Mutations in a helical minibinder against a Cytobacillus phosphoribosyltransferase family protein

A tyrosine at the end of a largely nonpolar loop was the most distinctive residue of the site on the target, a phosphoribosyltransferase family protein from Cytobacillus. The binder was a 69-residue helical miniprotein. All structures and binding changes described here came from computational prediction, and none was measured in the laboratory.

Target sequence: MFKAFFKNRQHAGELLFRKINKLADEKLMVVAIPNGGVEVVKPIYKNLKNSTFHLVISKKIPLIGAPYIGIGSISNNFEEVNHIRIDTLKLSQKIISQSRSITKRIIDHKEEIFSSHLLPNNSLYDKDVLLIDDGIASGFTIVAAIKEIKKLSPRRIIVAAPIIYAPTKKIINSMVSDLFYVEASNDKKFVVDKFYEDFDKVPDERVLNIINEM

Starting binder sequence: SKEEKKELKKQFKKMKEASKELDKNFKKLIKEAKKDGDDEKLEYLKELFEIFKVDKKETEKEYKKLLSQ

Computed backbone of the complex, before any changes:
Amino acid sequence: MFKAFFKNRQHAGELLFRKINKLADEKLMVVAIPNGGVEVVKPIYKNLKNSTFHLVISKKIPLIGAPYIGIGSISNNFEEVNHIRIDTLKLSQKIISQSRSITKRIIDHKEEIFSSHLLPNNSLYDKDVLLIDDGIASGFTIVAAIKEIKKLSPRRIIVAAPIIYAPTKKIINSMVSDLFYVEASNDKKFVVDKFYEDFDKVPDERVLNIINEM
Amino acid sequence: SKEEKKELKKQFKKMKEASKELDKNFKKLIKEAKKDGDDEKLEYLKELFEIFKVDKKETEKEYKKLLSQ
């Protein structure tokens, strides 16, 4: 018996659609956090007949010397900082600055590559947004993305992800209209990767191929 | 490309320098938490240190692969 809930992001997206199928006939702006969120969205979007697809860039800040350890997240206009981790690990300003700089360069590159697919920077008055990522751990990445969308004044934001760290539900529920997920976990050692049998990095080219197929 | 490979080597050097600093810092903080009897902080630091050790090996392997083309 394998420990993973999902075979891969496509399988996770199929299961997630079952949780949100009541939205199938609604007119939605479907927004994915690249790169992994796009693979999750693919099986969902094909069943959302009245919707459009967009990207919001928000990325974990991997610690330069230990990339599996995150110290927050950066989006285009927002940064969500894990102050507890920074303080507990007594991280130097040099390490923090280097980690932030690398992440900002990646974000700038993704903005160039994905430019025609980004969420429009004009008002989303009377629009319903469905925001999707492949998993929600401490919440820094999804919160930064929610703030990018809230800046544009949508009617409502709905968040969906295959797997969520259960303590993070409260923060997200305070910011959005609805939160959907397949599974939640209270495991203190929560890592999104752990719930997938296959959680390989998704290259930018694959993201573009998926979008073009949709 | 030749310029992309040069930049990658520069990033790898910075990563290794930061990794050495983090290793020393983890060891110091774990020692201090043991001395203070702060079991919750000690458990947290030990778990992150295990992630760090695996992370260091995997990251070094990935950079070497990318540099070899």
């Amino acid at each position: 018996m394998f420990k993973a809930f999902f075979k891969n992001r496509q399988h996770a997206g199929e299961l997630l659609f079952r949780k949100i199928n009541k939205l199938a006939d609604e007119k939605l702006m479907v927004v994915a956090i690249p790169n992994g969120g796009v693979e999750v969205v693919k099986p969902i979007y094909k069943n959302l007949k009245n919707s459009t697809f967009h990207l919001v860039i928000s990325k974990k800040i991997p610690l330069i010397g230990a990339p599996y350890i995150g110290i927050g997240s950066i989006s285009n206009n927002f940064e969500e900082v894990n102050h507890i981790r920074i303080d507990t690990l007594k991280l130097s300003q040099k390490i923090i600055s280097q980690s932030r700089s690398i992440t900002k360069r990646i974000i700038d590159h993704k903005e160039e590559i994905f430019s025609s697919h980004l969420l429009p920077n004009n008002s989303l008055y009377d629009k319903d947004v469905l925001l999707i990522d492949d998993g929600i751990a401490s919440g820094f990445t999804i919160v930064a993305a929610i703030k990018e969308i809230k800046k544009l004044s949508p009617r409502r934001i709905i968040v969906a992800a295959p797997i969520i760290y259960a303590p993070t539900k409260k923060i997200i529920n305070s910011m959005v209209s609805d939160l959907f997920y397949v599974e939640a976990s209270n495991d203190k050692k929560f890592v999104v990767d752990k719930f997938y049998e296959d959680f390989d990095k998704v290259p930018d080219e694959r993201v573009l191929n998926i979008i073009n197929e949709m | 490309s030749k310029e992309e490979k040069k930049e990658l080597k520069k990033q790898f050097k910075k990563m290794k320098e930061a990794s050495k600093e983090l290793d020393k810092n983890f060891k110091k903080l774990i020692k201090e938490a043991k001395k203070d009897g702060d079991d919750e902080k000690l458990e947290y630091l030990k778990e992150l240190f295990e992630i760090f050790k695996v992370d260091k090996k995997e990251t070094e392997k990935e950079y070497k692969k990318l540099l070899s083309q």

The binder's first helix lay against target Leu63, Ile64 and Gly65 in the loop, and against a neighboring stretch from Leu89 to Ile95. Its second helix met target Ala66, Pro67 and Tyr68, along with Arg85, Thr88 and Leu89. Each candidate carried one binder mutation and was compared with the incumbent, the best design up to that point.

The first candidate carried Leu22→Met, in the first helix, where the leucine packed against target Leu63, Gly65 and Ile95. The mutation was expected to reduce affinity. Methionine kept only Leu63, while binder Ala18 and Glu21 lost contact with target Ile95, and Glu21 lost its hydrogen bond to target Ser92. The branched leucine probably filled this space better than a flexible, unbranched chain.

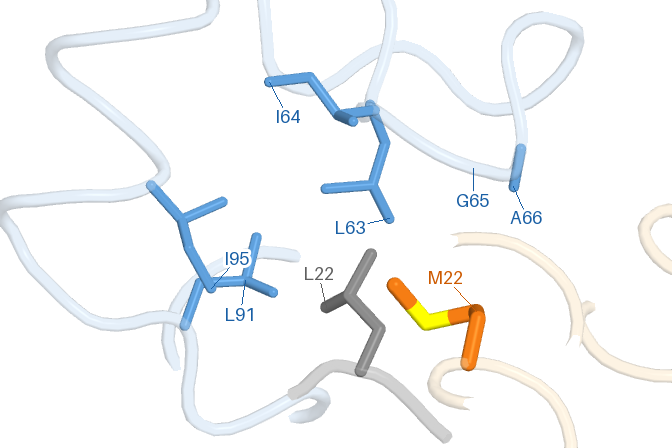
Leu22→Met near target Leu63, Gly65 and Ile95, with the old side chain in gray, the new one in orange and target residues in blue. Only one of the repeated predictions is pictured each time, with dashes for its possible hydrogen bonds; the text follows the consensus of the predictions, so the two can differ.

Leu48→Arg altered a second-helix residue that rested on target Leu89. Predicted affinity fell sharply. The complex could no longer be modelled with confidence, so no new contacts could be assigned. A long cationic side chain was plausibly ill suited to a nonpolar contact close to target Arg85.

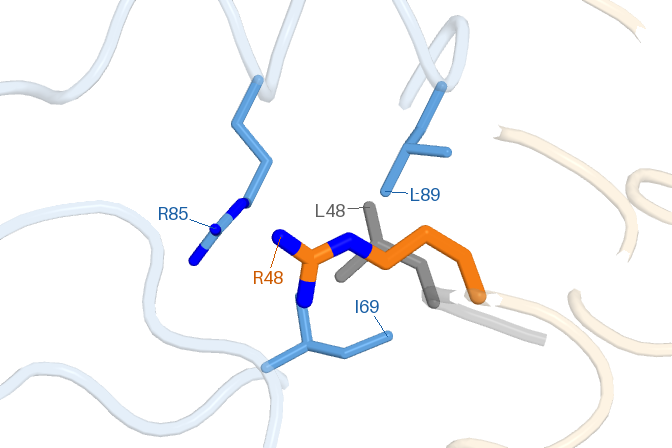
Leu48→Arg with target Ile69, Arg85 and Leu89.

Leu22→Tyr returned to the leucine contacting target Leu63, Gly65 and Ile95. This candidate was expected to reduce affinity greatly. Tyrosine packed along target Leu63 to Ala66 and hydrogen-bonded to the Ile64 backbone, but the binder shifted. Its second helix gained contacts with target Ile69 and Ile84, whereas Ala18 left target Ile64 and Ile95 and the Glu21 bond to target Ser92 broke. The ring seemed too large for the original arrangement.

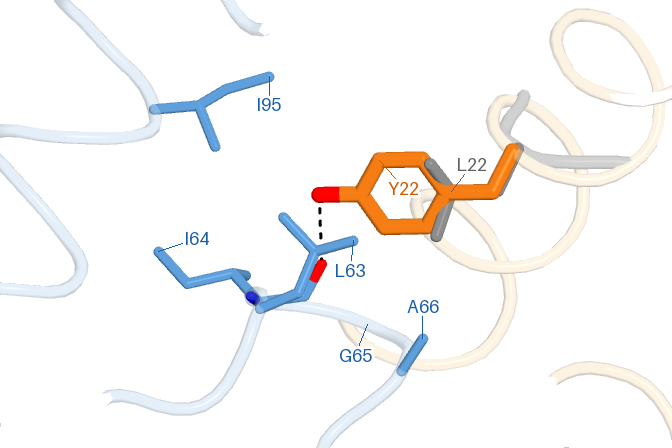
Leu22→Tyr with target Leu63 to Ala66 and Ile95, the old binder being superimposed on the new pose.

In the second helix, Ile51→Val shortened a side chain that only grazed target Tyr68 and Ile69. Affinity was expected to stay about the same, and the starting design remained the incumbent. Valine grazed the same residues, suggesting that the missing methyl group had contributed little.

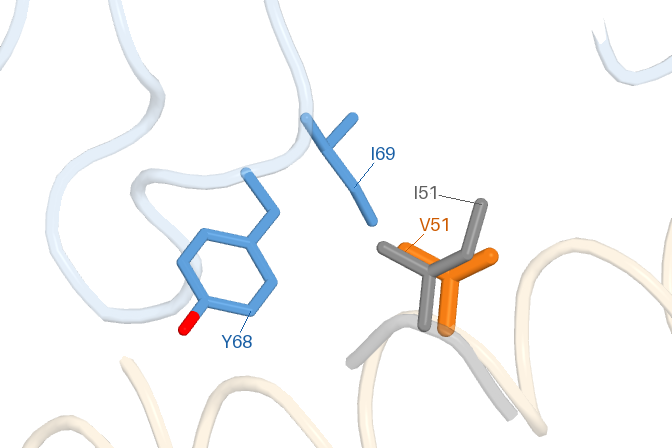
Ile51→Val beside target Tyr68 and Ile69.

Glu47→Lys reversed the charge of a second-helix residue in marginal contact with target Lys189. The predicted affinity hardly moved, and the mutation was not kept. The new lysine packed against Lys189 despite their like charges, probably because both could remain solvated at the edge of the interface.

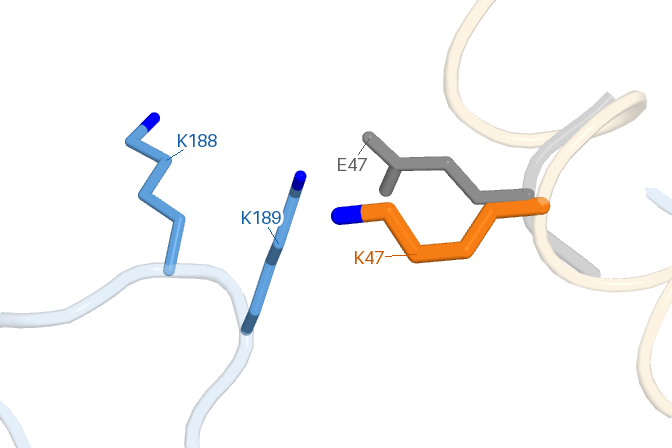
Glu47→Lys near target Lys188 and Lys189.

Leu48→Pro replaced the leucine lying on target Leu89. A large reduction in affinity was expected. Proline only brushed target Ile69, binder Tyr44 lost its hydrogen bond to target Arg85, and binder Phe52 came away from target Ala66. Besides removing the leucine's packing, proline may have distorted the helix, since it lacks the amide hydrogen needed for helical hydrogen bonding.

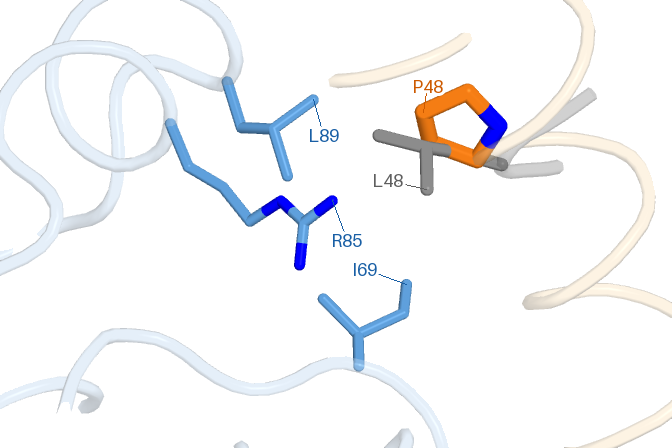
Leu48→Pro with target Ile69, Arg85 and Leu89.

With Glu47→Arg, the glutamate at the fringe of target Lys189 was exchanged for another basic residue. No appreciable change in affinity was expected, and the incumbent stood. Arginine formed no persistent contact with the target. Together with the lysine variant, this suggested that charge at position 47 mattered little.

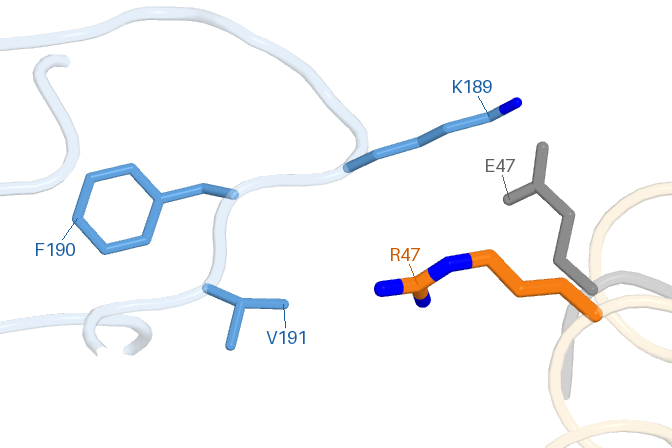
Glu47→Arg near target Lys189, Phe190 and Val191.

Asp55→Asn neutralized a second-helix residue that packed on target Ala66, Pro67 and Tyr68 and hydrogen-bonded to the Tyr68 backbone. The candidate was expected to reduce affinity. Asparagine preserved all of these interactions, and binder Glu58 even gained packing and a hydrogen bond with target Tyr68. The contacts did not explain the loss.

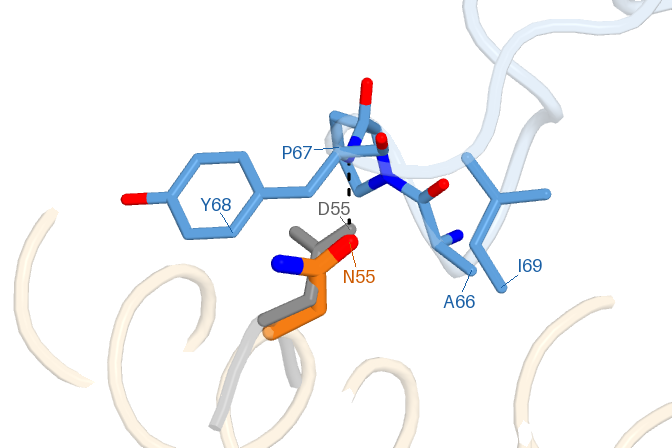
Asp55→Asn against target Ala66, Pro67, Tyr68 and Ile69.

Phe26→Tyr added a hydroxyl to a first-helix ring that sat against target Leu89. This was expected to reduce affinity substantially. The ring still touched Leu89, and binder Met15 gained target Pro67, but the Ala18 contact with target Ile95 and the Glu21 bond to target Ser92 disappeared. The hydroxyl may have been hard to accommodate in nonpolar surroundings, unsettling the helix further along.

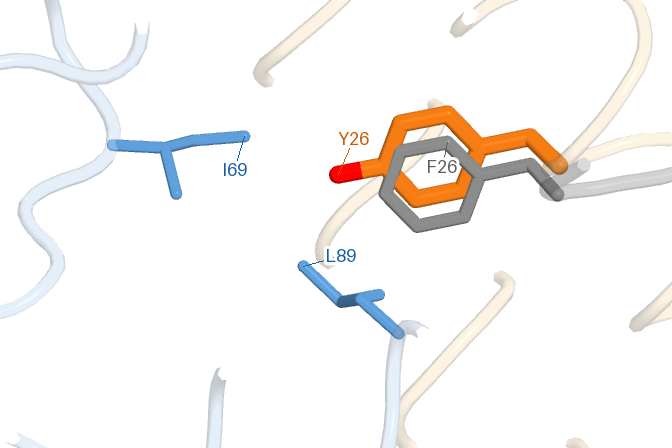
Phe26→Tyr with target Ile69 and Leu89.

The next candidate, Phe52→Pro, changed the second-helix residue packed on target Ala66. Its predicted affinity was lower than the incumbent's. Proline touched target Tyr68 instead, and contacts rearranged widely. Binder Ser19, Phe26 and Leu66 gained target Gly65, Ile69 and Ile106, respectively, while Ala18, Glu21 and Asp55 lost interactions with target Ile95, Ser92 and Ala66. Loss of the ring and strain in the helix could both have contributed.

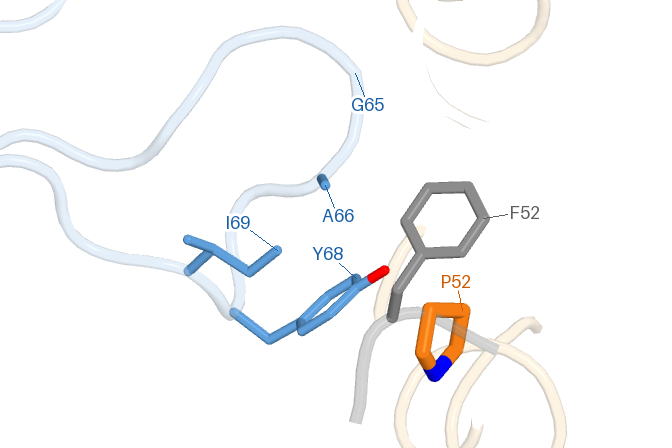
Phe52→Pro with target Gly65, Ala66, Tyr68 and Ile69.

Lys14→Phe placed an aromatic ring in the first helix, where lysine had scarcely reached target Ile64 and Gln98. The mutation was expected to reduce affinity. Phenylalanine did pack on Ile64, so the contacts offered no clear explanation, although a bulky ring may have fitted poorly at this margin.

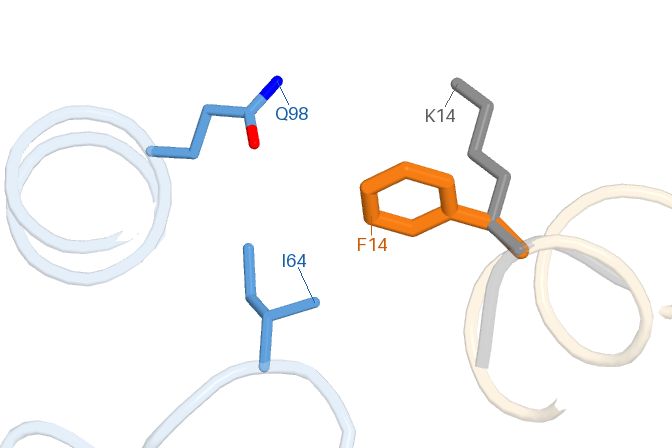
Lys14→Phe near target Ile64 and Gln98, with the old binder superimposed on the new pose.

Leu48→Asp put a short acidic side chain in place of the leucine contacting target Leu89. A reduction in affinity was expected, though a smaller one than with arginine or proline. Aspartate formed a salt bridge with target Arg85, but it no longer packed on Leu89, binder Tyr44 lost its own bond to Arg85, and binder Ala18 left target Ile95. The ion pair apparently could not make up for the nonpolar packing that all three replacements had sacrificed.

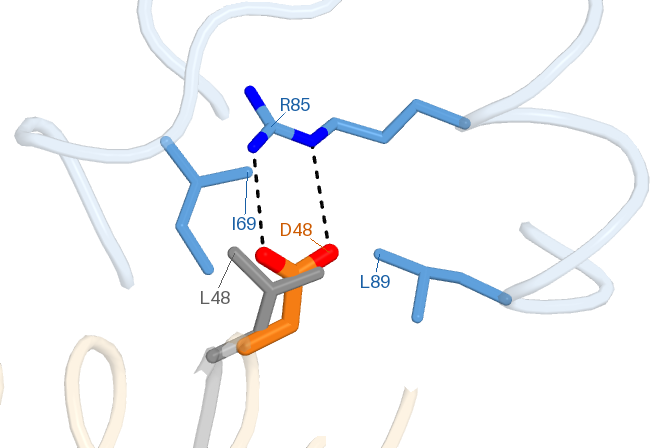
Leu48→Asp with target Ile69, Arg85 and Leu89.

Glu58→Asp shortened a second-helix side chain that made only glancing contact with target Tyr68. It was expected to enhance affinity, and this candidate became the incumbent. Aspartate packed against Tyr68 and hydrogen-bonded to it. The shorter chain may have held its carboxylate in place with less loss of flexibility. Such a bond was no guarantee by itself, since Glu58 had formed one in the Asp55→Asn candidate.

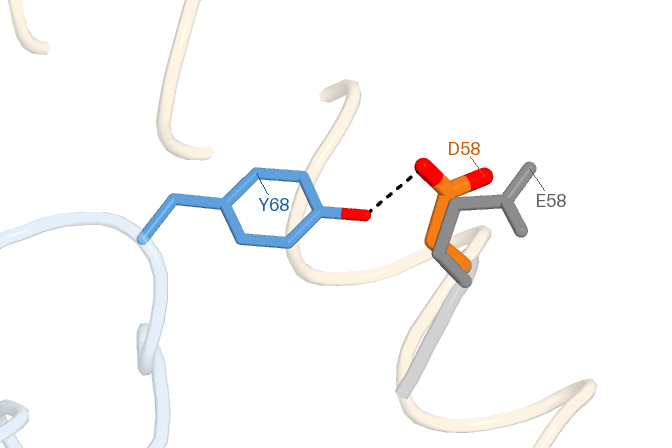
Glu58→Asp beside target Tyr68.

On that background, Asp55→Ser changed the residue lying on target Ala66, Pro67 and Tyr68 and bonded to the Tyr68 backbone. This mutation was expected to enhance affinity further, and the double mutant took over as incumbent. Serine gave up Pro67 but retained the other interactions, including the hydrogen bond. Binder Ser19 gained a bond to the target Gly65 backbone, Leu48 reached target Ile69, and Val54 reached target Tyr68, although Lys41 left target Thr88. Because asparagine had also removed the charge, without benefit, smaller size was the likelier cause, perhaps letting the helices settle closer to the loop.

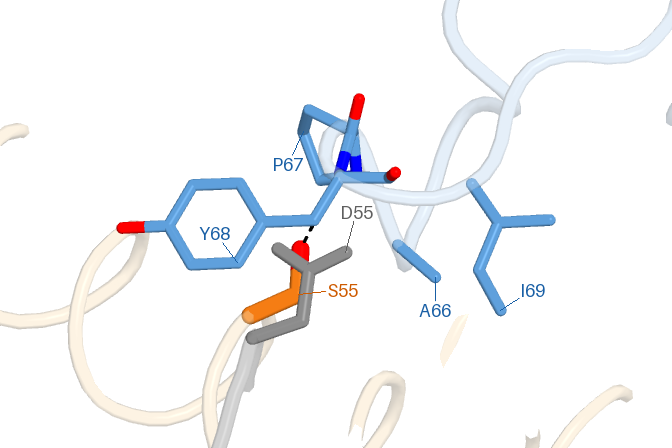
Asp55→Ser against target Ala66, Pro67, Tyr68 and Ile69.

Ser19→Tyr enlarged the first-helix residue that now packed on target Gly65 and hydrogen-bonded to its backbone. Affinity was expected to drop steeply. Tyrosine kept both interactions, but binder Leu22 lost target Gly65, and binder Phe26 and Leu48 lost target Ile69. The large ring probably wedged the binder away from the loop.

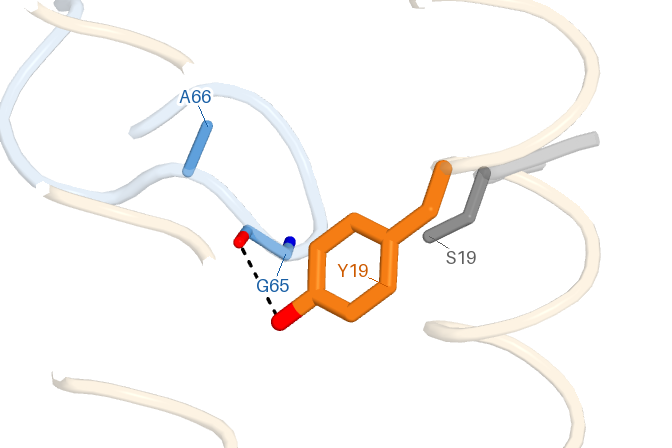
Ser19→Tyr with target Gly65 and Ala66.

Lys14→Ile revisited the lysine lightly touching target Ile64 and Gln98. Predicted affinity was essentially unchanged, and the mutation was not adopted. Isoleucine made equally faint contacts, while binder Leu48 lost target Ile69. As with phenylalanine, added hydrophobicity at this position brought no evident benefit.

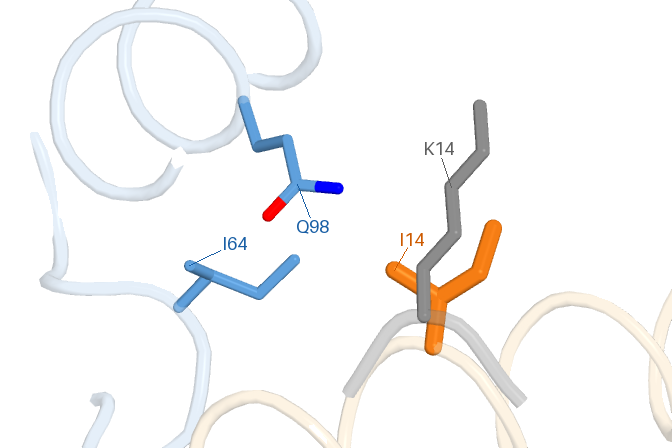
Lys14→Ile near target Ile64 and Gln98.

Lys57→Arg concerned a second-helix residue with no lasting target contact. It was expected to leave affinity much as it was, and the incumbent was retained. Arginine likewise stayed clear of the target, consistent with a conservative exchange outside the interface.

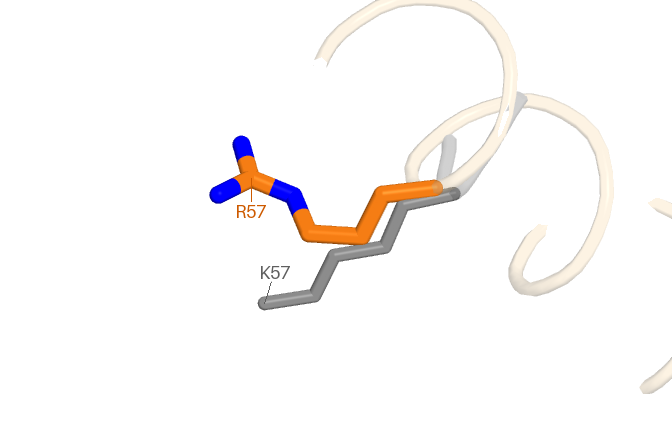
Lys57→Arg, with no target residue close enough to be drawn.

Met15→Phe substituted a ring for the first-helix methionine resting on target Gly65. The expected effect on affinity was negligible, and methionine was kept. Phenylalanine packed on the same glycine, suggesting that either nonpolar side chain could cover this piece of backbone.

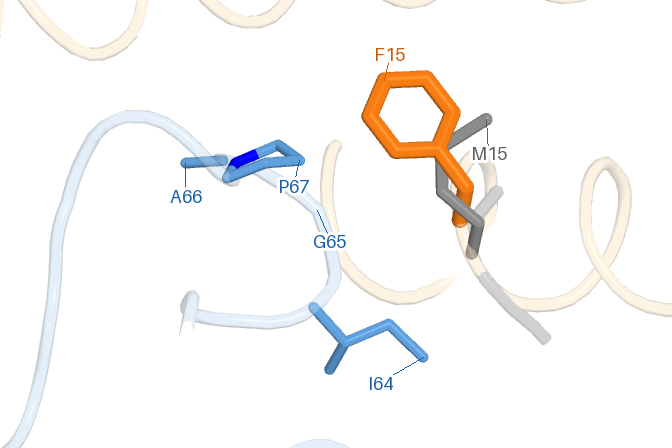
Met15→Phe with target Ile64, Gly65, Ala66 and Pro67.

The best design overall carried Glu58→Asp and Asp55→Ser. It was expected to enhance affinity relative to the starting binder, and its interface was modelled with confidence.

Final binder sequence: SKEEKKELKKQFKKMKEASKELDKNFKKLIKEAKKDGDDEKLEYLKELFEIFKVSKKDTEKEYKKLLSQ

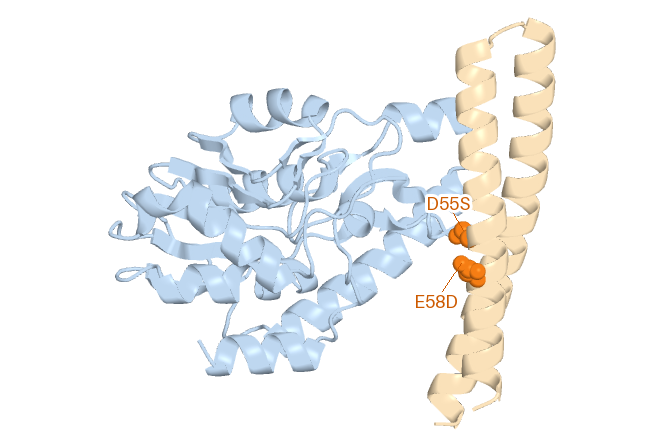
The final complex, with the target in pale blue, the binder in pale orange and the side chains that differ from the start as orange spheres.

Taken together, the predictions favored a nonpolar core of closely matched side chains: binder Leu22 against target Leu63, Gly65 and Ile95, Phe26 and Leu48 against target Ile69 and Leu89, and Phe52 against target Ala66. Along the target loop they favored short polar residues, with binder Ser19 and Ser55 bonding to the backbone of Gly65 and Tyr68, and Asp58 bonding to Tyr68. The hydrogen bonds from binder Glu21 to target Ser92 and from binder Tyr44 to target Arg85 were not tested directly, but one or the other was often missing in weaker candidates. Binder positions 15, 47, 51 and 57 tolerated the substitutions tried, and position 14 accepted isoleucine. The predictions disfavored tyrosine at 19, 22 or 26, methionine at 22, phenylalanine at 14, asparagine at 55, charge at 48 and proline within the second helix, even where these brought new contacts.